The target is the tRNA threonylcarbamoyladenosine biosynthesis protein TsaE.

Target sequence: MLLGERLRPGDVVLLTGELGAGKTTFVRGVAQGTGSSAPVASPTFQLVRVYPGRVQLAHVDLYRIENTSELRELGLEELAEQGAVVVEWGDRLEVDGAARIEIDHLGGDRRLIRTTRDLDH

Starting antibody Fv, numbered sequentially along each chain: VH: QVQLVQSGAEVKKPGSSVKVSCKASGGTSNTNTISWVRQAPGQGLEWMGWINRISGETNYAQKFQGRVIITADESSNTAYMELNSLKSEDTAVYYCAKHERLYDRSNPYYYVNVLAIWGQGTMVTVSS VL: DIVLTQTPLSLPVSLGDQASISCRSSQSVAEKWLANNLHWYLQKPGQSPKLLIYKVSNRASGVPDRFSGSGSGTDFTLKISRVEAEDLGVYFCSQPGFRFRITFGAGTKLELK

The two are predicted to dock like this:
């Protein structure tokens, strides 16, 4: 939630961590912090959902991407120019200046959330 | 240091199933994910799938989808790989391997998951 | 899925030689944001594979500095500056695809001439 309040156009947040950790719940908090009341759901089949708010938030899920052509077609750089971008399954991406958030299971409903790289503003 | 110990060698007939176990002991690891990798005699390595032992989530290689079942028992620190409808080409050594998170020295914010800790392998022979 | 093509498949050497092994990935890395996640494993005779190099150039713990990795995009190279007897075995490159679907190259057997 606090992270969403800080987002500005051009910010990129990469969600990383253990496979199968609950990254969509984290994105729900980020969207709320941008002032969005839109329902947050995993963009699994559509790959990208955009949430209106104080800043536009593009919610990207790379889980179903199978090749670099599909990745290119998402237009991630263009989305980042239009607003903030949060990427689920962002482990394969290395973006200068991006925040990186690790999300790991601790068992049951518990999650460990670590900011391993914060926003640079 | 984590060690992975696998169940013993098996001889199977075509059409049957095999279930190989992989028990983790000692040390700590910074991930809960185990992969299974096989190697036919004289051949290369072939990734079969991974499981997150805590969430139960799996992902299988397309070649094995529908024939492989990877499970885990958290209470015994044991993962299992079951391969069904065995054929002679399934004759191989089956490895479990534990994922480790390692950070890039030139970009310490970035990490990779690698297969850093391997079991001793389990030979499965499918003979007609 | 990613296809990794290793060359050569067999590399006969004398002890003390330099050795060079190539790995080419079918994954196009024209994407500005995509990381170069290429790893190398060594499988010595009768042993399980062991991690050697991760993310192109990082040596795993205990790996001597005679091993070095380089490359970017689709082309990656493993070099051994002076081959020792303990270096003999099969070298595999590996790259995780999307959803962490791991691919291995076919292997390069480093063997005495």
């Amino acid at each position: 939630m606090l992270l969403g309040e800080r987002l500005r156009p051009g910010d990129v947040v990469l969600l990383t961590g253990e496979l199968g950790a609950g990254k969509t719940t984290f994105v729900r908090g980020v969207a709320q912090g941008t002032g969005s009341s839109a329902p947050v759901a995993s963009p699994t089949f559509q790959l990208v959902r955009v949430y209106p708010g104080r800043v536009q938030l593009a919610h990207v899920d790379l889980y179903r991407i199978e090749n670099t052509s599909e990745l290119r077609e998402l237009g991630l750089e263009e989305l980042a120019e239009q607003g903030a971008v949060v990427v689920e399954w962002g482990d394969r991406l290395e973006v200068d200046g991006a925040a990186r958030i690790e999300i790991d299971h601790l068992g049951g409903d518990r999650r460990l959330i670590r900011t391993t790289r914060d926003l640079d503003h | 240091q984590v060690q992975l110990v696998q169940s013993g060698a098996e001889v199977k007939k075509p059409g049957s199933s095999v279930k190989v176990s992989c028990k983790a002991s000692g040390g700590t690891s910074n991930t809960n994910t185990i992969s299974w990798v096989r190697q036919a005699p004289g051949q290369g390595l072939e990734w079969m799938g991974w499981i997150n032992r805590i969430s139960g989530e799996t992902n299988y290689a397309q070649k094995f989808q529908g024939r492989v079942i990877i499970t885990a028992d958290e209470s015994s620190n044991t993962a299992y790989m079951e391969l069904n409808s065995l054929k002679s080409e399934d004759t191989a050594v089956y490895y479990c391997a534990k994922h480790e998170r390692l950070y890039d020295r030139s970009n310490p914010y970035y990490y990779v998951n690698v297969l850093a800790i391997w079991g001793q392998g389990t030979m499965v022979t499918v003979s007609s | 899925d990613i296809v990794l093509t290793q060359t050569p498949l067999s590399l006969p050497v004398s002890l003390g030689d330099q050795a060079s092994i190539s790995c080419r990935s079918s994954q196009s890395v024209a994407e500005k944001w995509l990381a170069n996640n290429l790893h190398w494993y060594l499988q010595k005779p009768g042993q399980s594979p062991k991690l050697l190099i991760y993310k192109v150039s990082n040596r795993a713990s205990g790996v001597p500095d005679r091993f070095s990795g380089s490359g970017s995009g689709t082309d990656f190279t493993l070099k051994i500056s002076r081959v020792e007897a303990e270096d003999l075995g099969v070298y595999f490159c590996s790259q995780p695809g999307f959803r962490f679907r791991i691919t291995f190259g076919a292997g390069t057997k480093l063997e005495l001439k």

Nothing here was measured in an experiment; all structures and binding effects are computational predictions.

## Mutant 1

Problem: Light Trp33 nestles among target Val12, Leu76, Glu77, Ala80, Leu93 and Val95, with a backbone hydrogen bond to target Glu94. Heavy Asp104 lies near that glutamate, and light Asn37 grazes target Asp91 and Arg92. What follows from heavy p.Asp104Asn, light p.Trp33Tyr and light p.Asn37His?

Solution: The modelled interface deteriorates sharply, so the starting sequence remains the working design. No reliable structure emerges. Tyrosine may underfill the largely hydrophobic pocket, but any of the three replacements could be responsible.

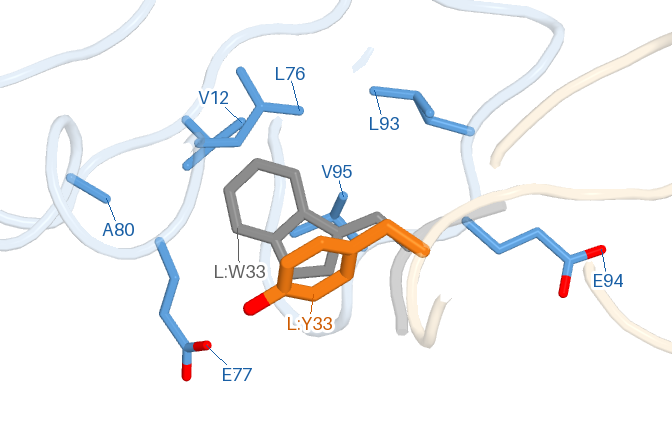
Light p.Trp33Tyr among target Val12, Leu76, Leu93 and Val95, with the old side chain gray, the new orange and target residues blue. Only one of the repeated predictions is pictured each time, with dashes for its possible hydrogen bonds; only those that persist from model to model count as bonds in the text.

## Mutant 2

Problem: Heavy Arg101 in CDR-H3 forms salt bridges with target Glu102 and Asp104, close to the like charge of target Arg114. How does heavy p.Arg101Asn fare?

Solution: It is predicted to bind more weakly and is dropped. Its contacts are uncertain, but losing the salt bridges probably costs more than relieving the repulsion gains.

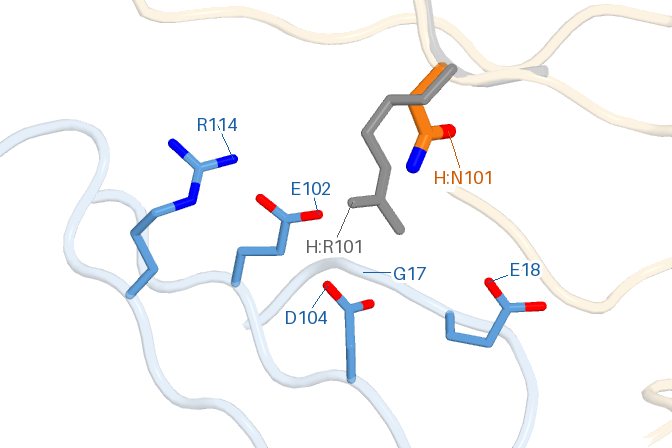
Heavy p.Arg101Asn beside target Glu102, Asp104 and Arg114.

## Mutant 3

Problem: Heavy Tyr110 in CDR-H3 hydrogen-bonds to the backbone of target Asp91 and rests against target Glu94 and Arg100. What does heavy p.Tyr110Pro do?

Solution: The replacement is predicted to diminish binding greatly, and tyrosine stays. The complex cannot be modelled with confidence. Proline lacks both the aromatic ring and the hydroxyl, and may also distort the loop.

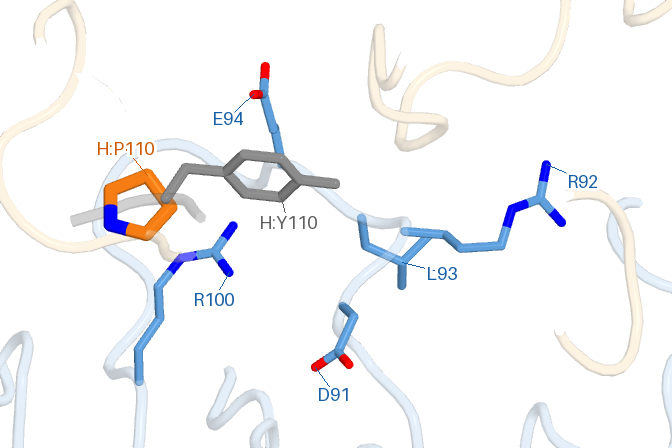
Heavy p.Tyr110Pro near target Asp91, Glu94 and Arg100.

## Mutant 4

Problem: Two of that tyrosine's partners, target Asp91 and Glu94, are acidic, while target Arg100 is basic. What happens with heavy p.Tyr110Arg?

Solution: The modelled interface deteriorates severely, leaving the working design unchanged. No dependable contacts emerge, but a flexible cation apparently cannot stand in for the flat ring and its hydroxyl.

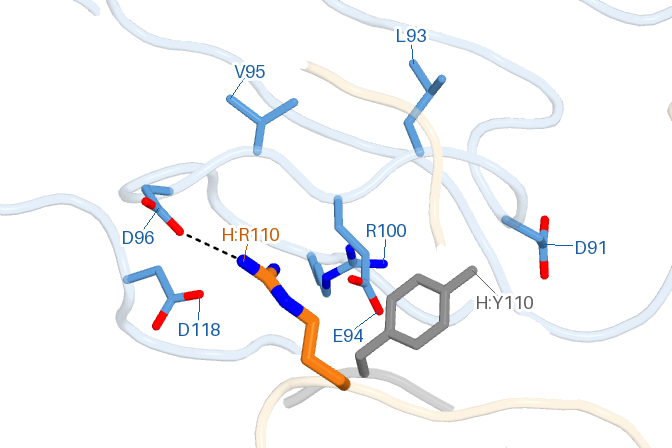
Heavy p.Tyr110Arg with target Asp91, Glu94, Asp96 and Arg100.

## Mutant 5

Problem: Heavy Tyr109 contacts target Arg100 and Arg117. In CDR-L3, light Phe98 lies against target Ile65, Glu66, Asn67 and Leu71, and light Phe100 against target Leu19, Trp89 and Asp91. What comes of heavy p.Tyr109Glu, light p.Phe98Glu and light p.Phe100Asn?

Solution: This mutant is predicted to bind more weakly and is set aside. Its placement is unclear. Polar side chains probably suit the phenylalanines' hydrophobic neighbours poorly, though the three effects cannot be separated.

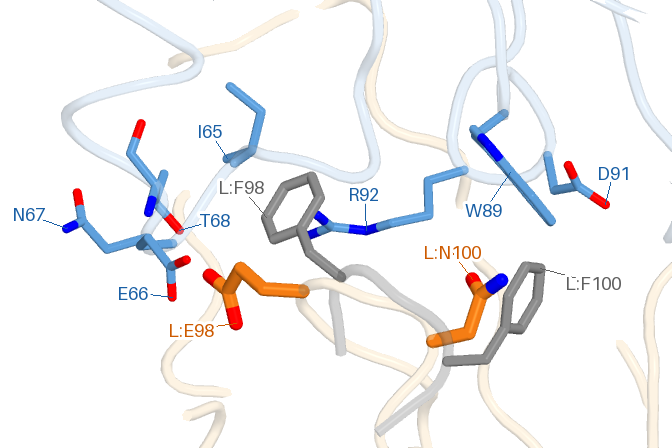
Light p.Phe98Glu and p.Phe100Asn near target Ile65, Glu66, Trp89 and Asp91.

## Mutant 6

Problem: Heavy Tyr109 in CDR-H3 leans on target Arg117, and its backbone hydrogen-bonds to target Arg100. What does heavy p.Tyr109Ser do alone?

Solution: The modelled interface improves, and serine enters the working design. It keeps both contacts and also touches target Thr116, while the light Gly97 backbone gains a hydrogen bond to target Arg92. A backbone bond needs no ring, and the smaller residue may let the loop settle closer.

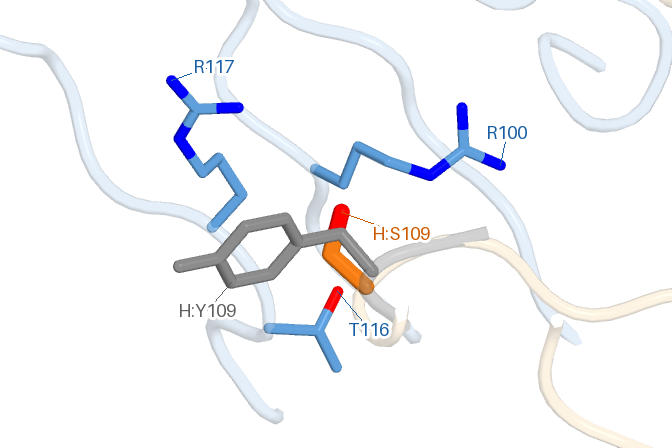
Heavy p.Tyr109Ser beside target Arg100, Thr116 and Arg117.

## Mutant 7

Problem: Heavy Glu57 in CDR-H2 only brushes target Tyr63, while heavy Tyr110 still engages target Asp91, Glu94 and Arg100. How do heavy p.Glu57Asp and p.Tyr110Glu fare together?

Solution: The pair is predicted to diminish binding greatly and is discarded. There is no trustworthy structure, but the likelier cause is trading the ring for a negative charge beside target Asp91 and Glu94.

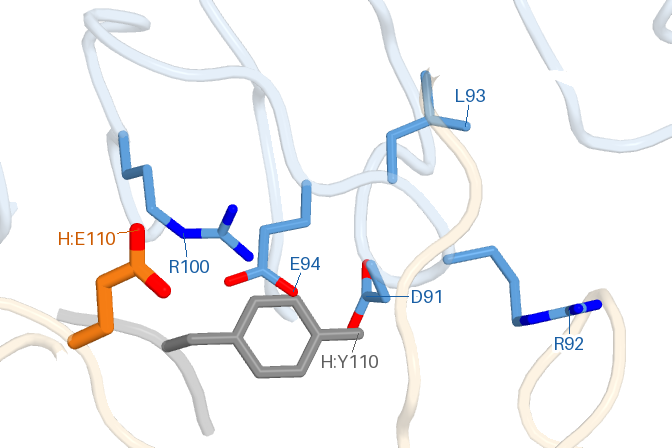
Heavy p.Tyr110Glu near target Asp91, Glu94 and Arg100.

## Mutant 8

Problem: Heavy Tyr111 touches target Thr16 and Glu102 and hydrogen-bonds to target Gly17 and Asp91. Light Arg99 bonds to the backbone of target Tyr63 and Arg64 and pairs with target Glu66, while light Phe100 now has no consistent partner. What results from heavy p.Tyr111Ser, light p.Arg99Val and light p.Phe100Trp?

Solution: The mutant is predicted to bind more tightly, and all three replacements carry forward. Heavy Ser111 hydrogen-bonds to target Glu102, against which heavy Arg101 and Tyr103 now also pack. Light Val99 meets target Tyr63 and Trp89, and light Trp100 covers target Gly17, Glu18 and Asp91. The new packing may outweigh the lost polar bonds, but no single replacement can take the credit.

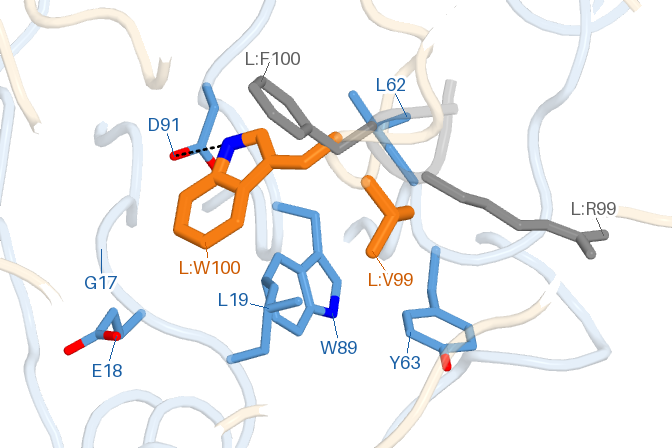
Light p.Arg99Val and p.Phe100Trp with target Gly17, Glu18, Tyr63, Trp89 and Asp91.

## Mutant 9

Problem: Heavy Ser109 contacts target Arg100, Thr116 and Arg117, and light Lys32 in CDR-L1 forms a salt bridge with target Glu77. What do heavy p.Ser109Glu and light p.Lys32His do?

Solution: The modelled interface deteriorates markedly, and neither is kept. The new geometry is uncertain. Histidine, mostly neutral, probably forfeits the salt bridge, and glutamate may fit poorly despite the nearby arginines.

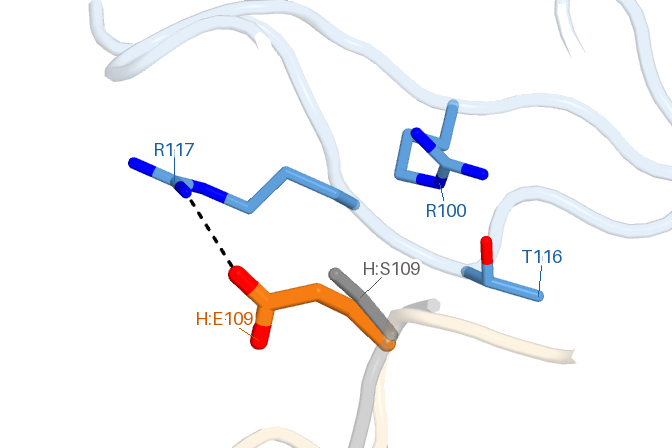
Heavy p.Ser109Glu beside target Arg100, Thr116 and Arg117.

## Mutant 10

Problem: The heavy Asn32 backbone bonds to target Glu18, and heavy Tyr110 holds target Asp91, Glu94 and Arg100. Light Phe98 now sits against target Leu62, Ile65, Leu71 and Arg92. What follows from heavy p.Asn32Ser, heavy p.Tyr110Lys and light p.Phe98Met?

Solution: This combination is predicted to bind far more weakly, so the working design stands. Serine preserves the backbone bond. Lysine forms a salt bridge with target Glu94 but loses target Asp91 and Arg100, and heavy Asn107 loses its bond to that glutamate. Methionine touches target Ile65, Glu66 and Asn67, missing both leucines. The loss of either ring may contribute.

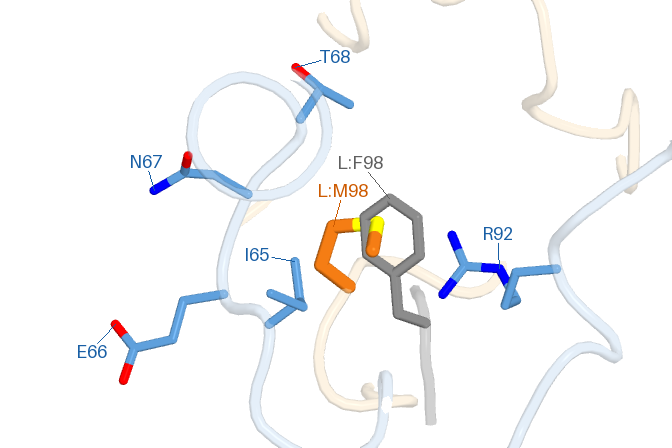
Light p.Phe98Met near target Ile65, Glu66 and Asn67, with the old binder laid onto the new pose.

## Mutant 11

Problem: Light Ala35 holds target Arg92 through backbone hydrogen bonds, and light Phe98 contacts target Leu62, Ile65, Leu71 and Arg92. How do light p.Ala35Ser and p.Phe98Ile fare?

Solution: They are predicted to diminish binding and are dropped. Serine retains the backbone bonds and adds a hydrogen bond to target Glu94, but isoleucine reaches only target Ile65 and Asn67. Heavy Thr33 also loses its bonds to target Glu18. Hydrophobicity without phenylalanine's reach may be insufficient here.

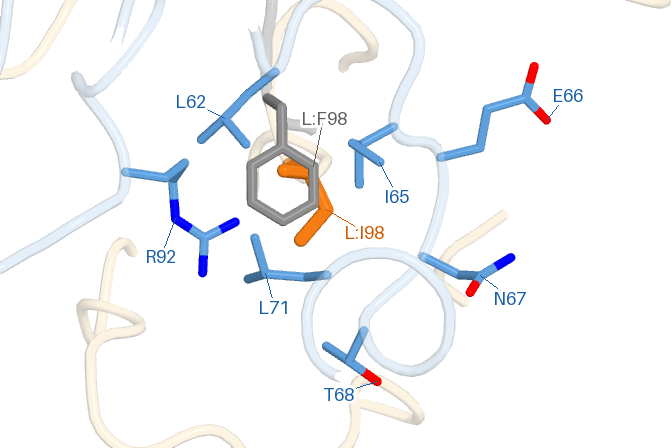
Light p.Phe98Ile among target Leu62, Ile65, Asn67, Leu71 and Arg92.

## Mutant 12

Problem: Heavy Tyr110 contacts target Asp91, Glu94 and Arg100. Light Val99 rests on target Tyr63 and Trp89, and light Trp100 on target Gly17, Glu18 and Asp91. What happens with heavy p.Tyr110Arg, light p.Val99Arg and light p.Trp100Gly?

Solution: The modelled interface deteriorates, and none is retained. Heavy Arg110 forms salt bridges with target Glu94 and Asp96 but lacks the bond to target Asp91. Light Arg99 pairs again with target Glu66, while glycine makes no lasting contact. The added salt bridges seemingly cannot repay the lost packing and hydrogen bonding.

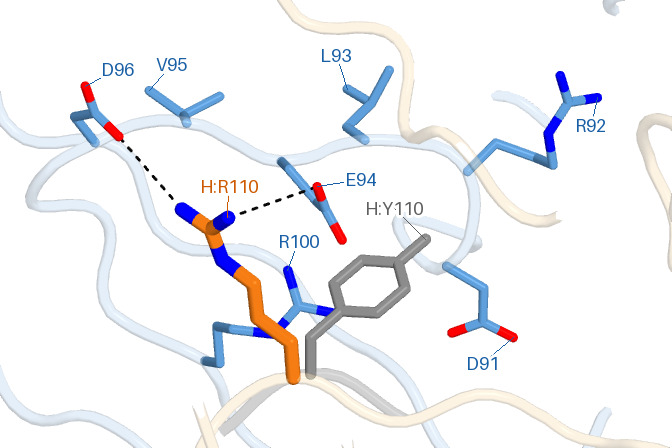
Heavy p.Tyr110Arg beside target Asp91, Glu94, Asp96 and Arg100.

## Mutant 13

Problem: Heavy Ile54 in CDR-H2 touches target His105, and light Val99 touches target Tyr63 and Trp89. What comes of heavy p.Ile54Leu and light p.Val99Leu?

Solution: Predicted to bind more weakly, this mutant is set aside. Heavy Leu54 keeps its contact and adds target Leu106, but light Leu99 lies against target Arg64 and Glu66 instead of the aromatic pair. Compact valine may fit those rings better, though neither replacement is tested alone.

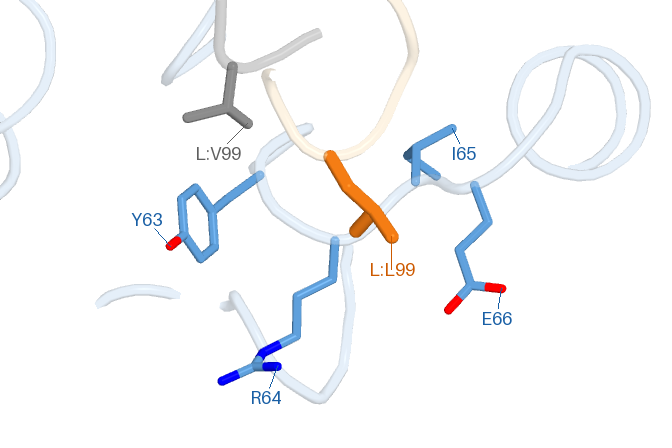
Light p.Val99Leu near target Tyr63, Arg64 and Glu66, with the old binder laid onto the new pose.

## Mutant 14

Problem: Light Asn37 in CDR-L1 now presses against target Arg92, while light Ile102 in CDR-L3 has no regular target partner. What do light p.Asn37Leu and p.Ile102Thr do?

Solution: Together they are predicted to boost binding, and both join the working design. Leucine still meets target Arg92, and threonine stays without a partner, so their own contacts do not explain the gain. Elsewhere, hydrogen bonds form from heavy Asn32 to the target His105 backbone and from heavy Glu57 to target Tyr63, while light Gln27 loses one to target Arg92. The loops may be seating differently.

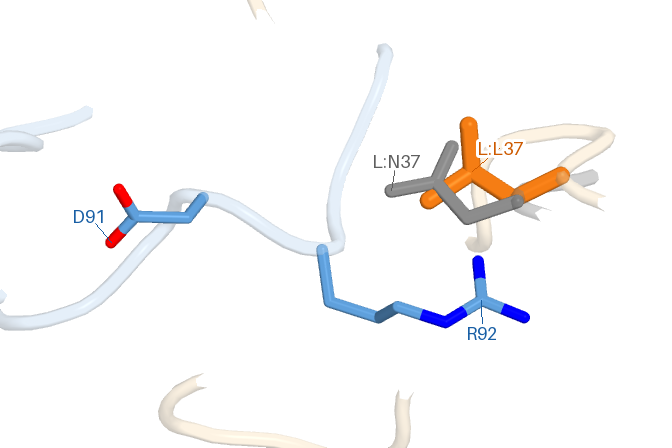
Light p.Asn37Leu beside target Asp91 and Arg92.

## Mutant 15

Problem: Light Leu34 lies against target Thr68, Leu71 and Arg92, and light Lys55 pairs with target Glu94. Light Phe98 contacts target Leu62, Ile65, Asn67, Leu71 and Arg92. How do light p.Leu34Ala, p.Lys55Arg and p.Phe98Leu fare?

Solution: The modelled interface deteriorates steeply, and the working design is unchanged. Arginine preserves the salt bridge, but alanine only skims the target, and light Leu98 misses target Asn67 and Leu71. With both smaller side chains leaving target Leu71, lost hydrophobic packing is a plausible cause.

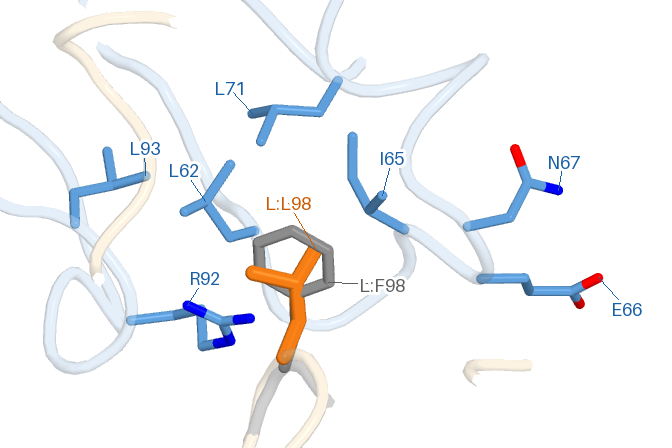
Light p.Phe98Leu among target Leu62, Ile65, Leu71 and Arg92.

## The resulting design

The best design is mutant 14, carrying heavy p.Tyr109Ser and p.Tyr111Ser with light p.Asn37Leu, p.Arg99Val, p.Phe100Trp and p.Ile102Thr. It is predicted to bind far more tightly than the start, with moderate confidence in its modelled interface.

Final sequence: VH: QVQLVQSGAEVKKPGSSVKVSCKASGGTSNTNTISWVRQAPGQGLEWMGWINRISGETNYAQKFQGRVIITADESSNTAYMELNSLKSEDTAVYYCAKHERLYDRSNPSYSVNVLAIWGQGTMVTVSS VL: DIVLTQTPLSLPVSLGDQASISCRSSQSVAEKWLANLLHWYLQKPGQSPKLLIYKVSNRASGVPDRFSGSGSGTDFTLKISRVEAEDLGVYFCSQPGFVWRTTFGAGTKLELK

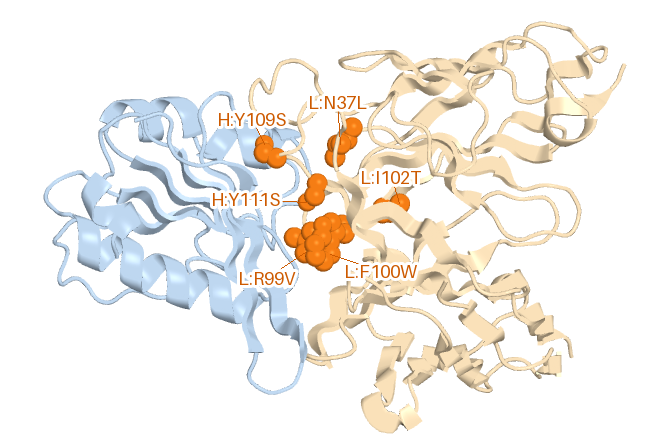
The final complex, with the target pale blue, the binder pale orange and side chains that differ from the start as orange spheres.

The predictions favor aromatic anchors. The clearest is heavy Tyr110, which packs against target Glu94 and Arg100 while bonding to the target Asp91 backbone. Light Trp33, in the pocket around target Leu76 and Leu93, and light Phe98, against target Leu62, Ile65 and Leu71, also appear important, though they change only in combinations.

Around these, the models favor heavy Arg101 beside target Glu102 and Asp104, and a small serine at heavy position 109. Grouped replacements support small, polar heavy Ser111 and light Thr102, positive light Lys32, hydrophobic light Leu34 and Leu37, and compact light Val99 beside broad light Trp100. The predictions argue against trading the anchoring rings for charges, even where salt bridges form, and against assuming that similar hydrophobic side chains are interchangeable.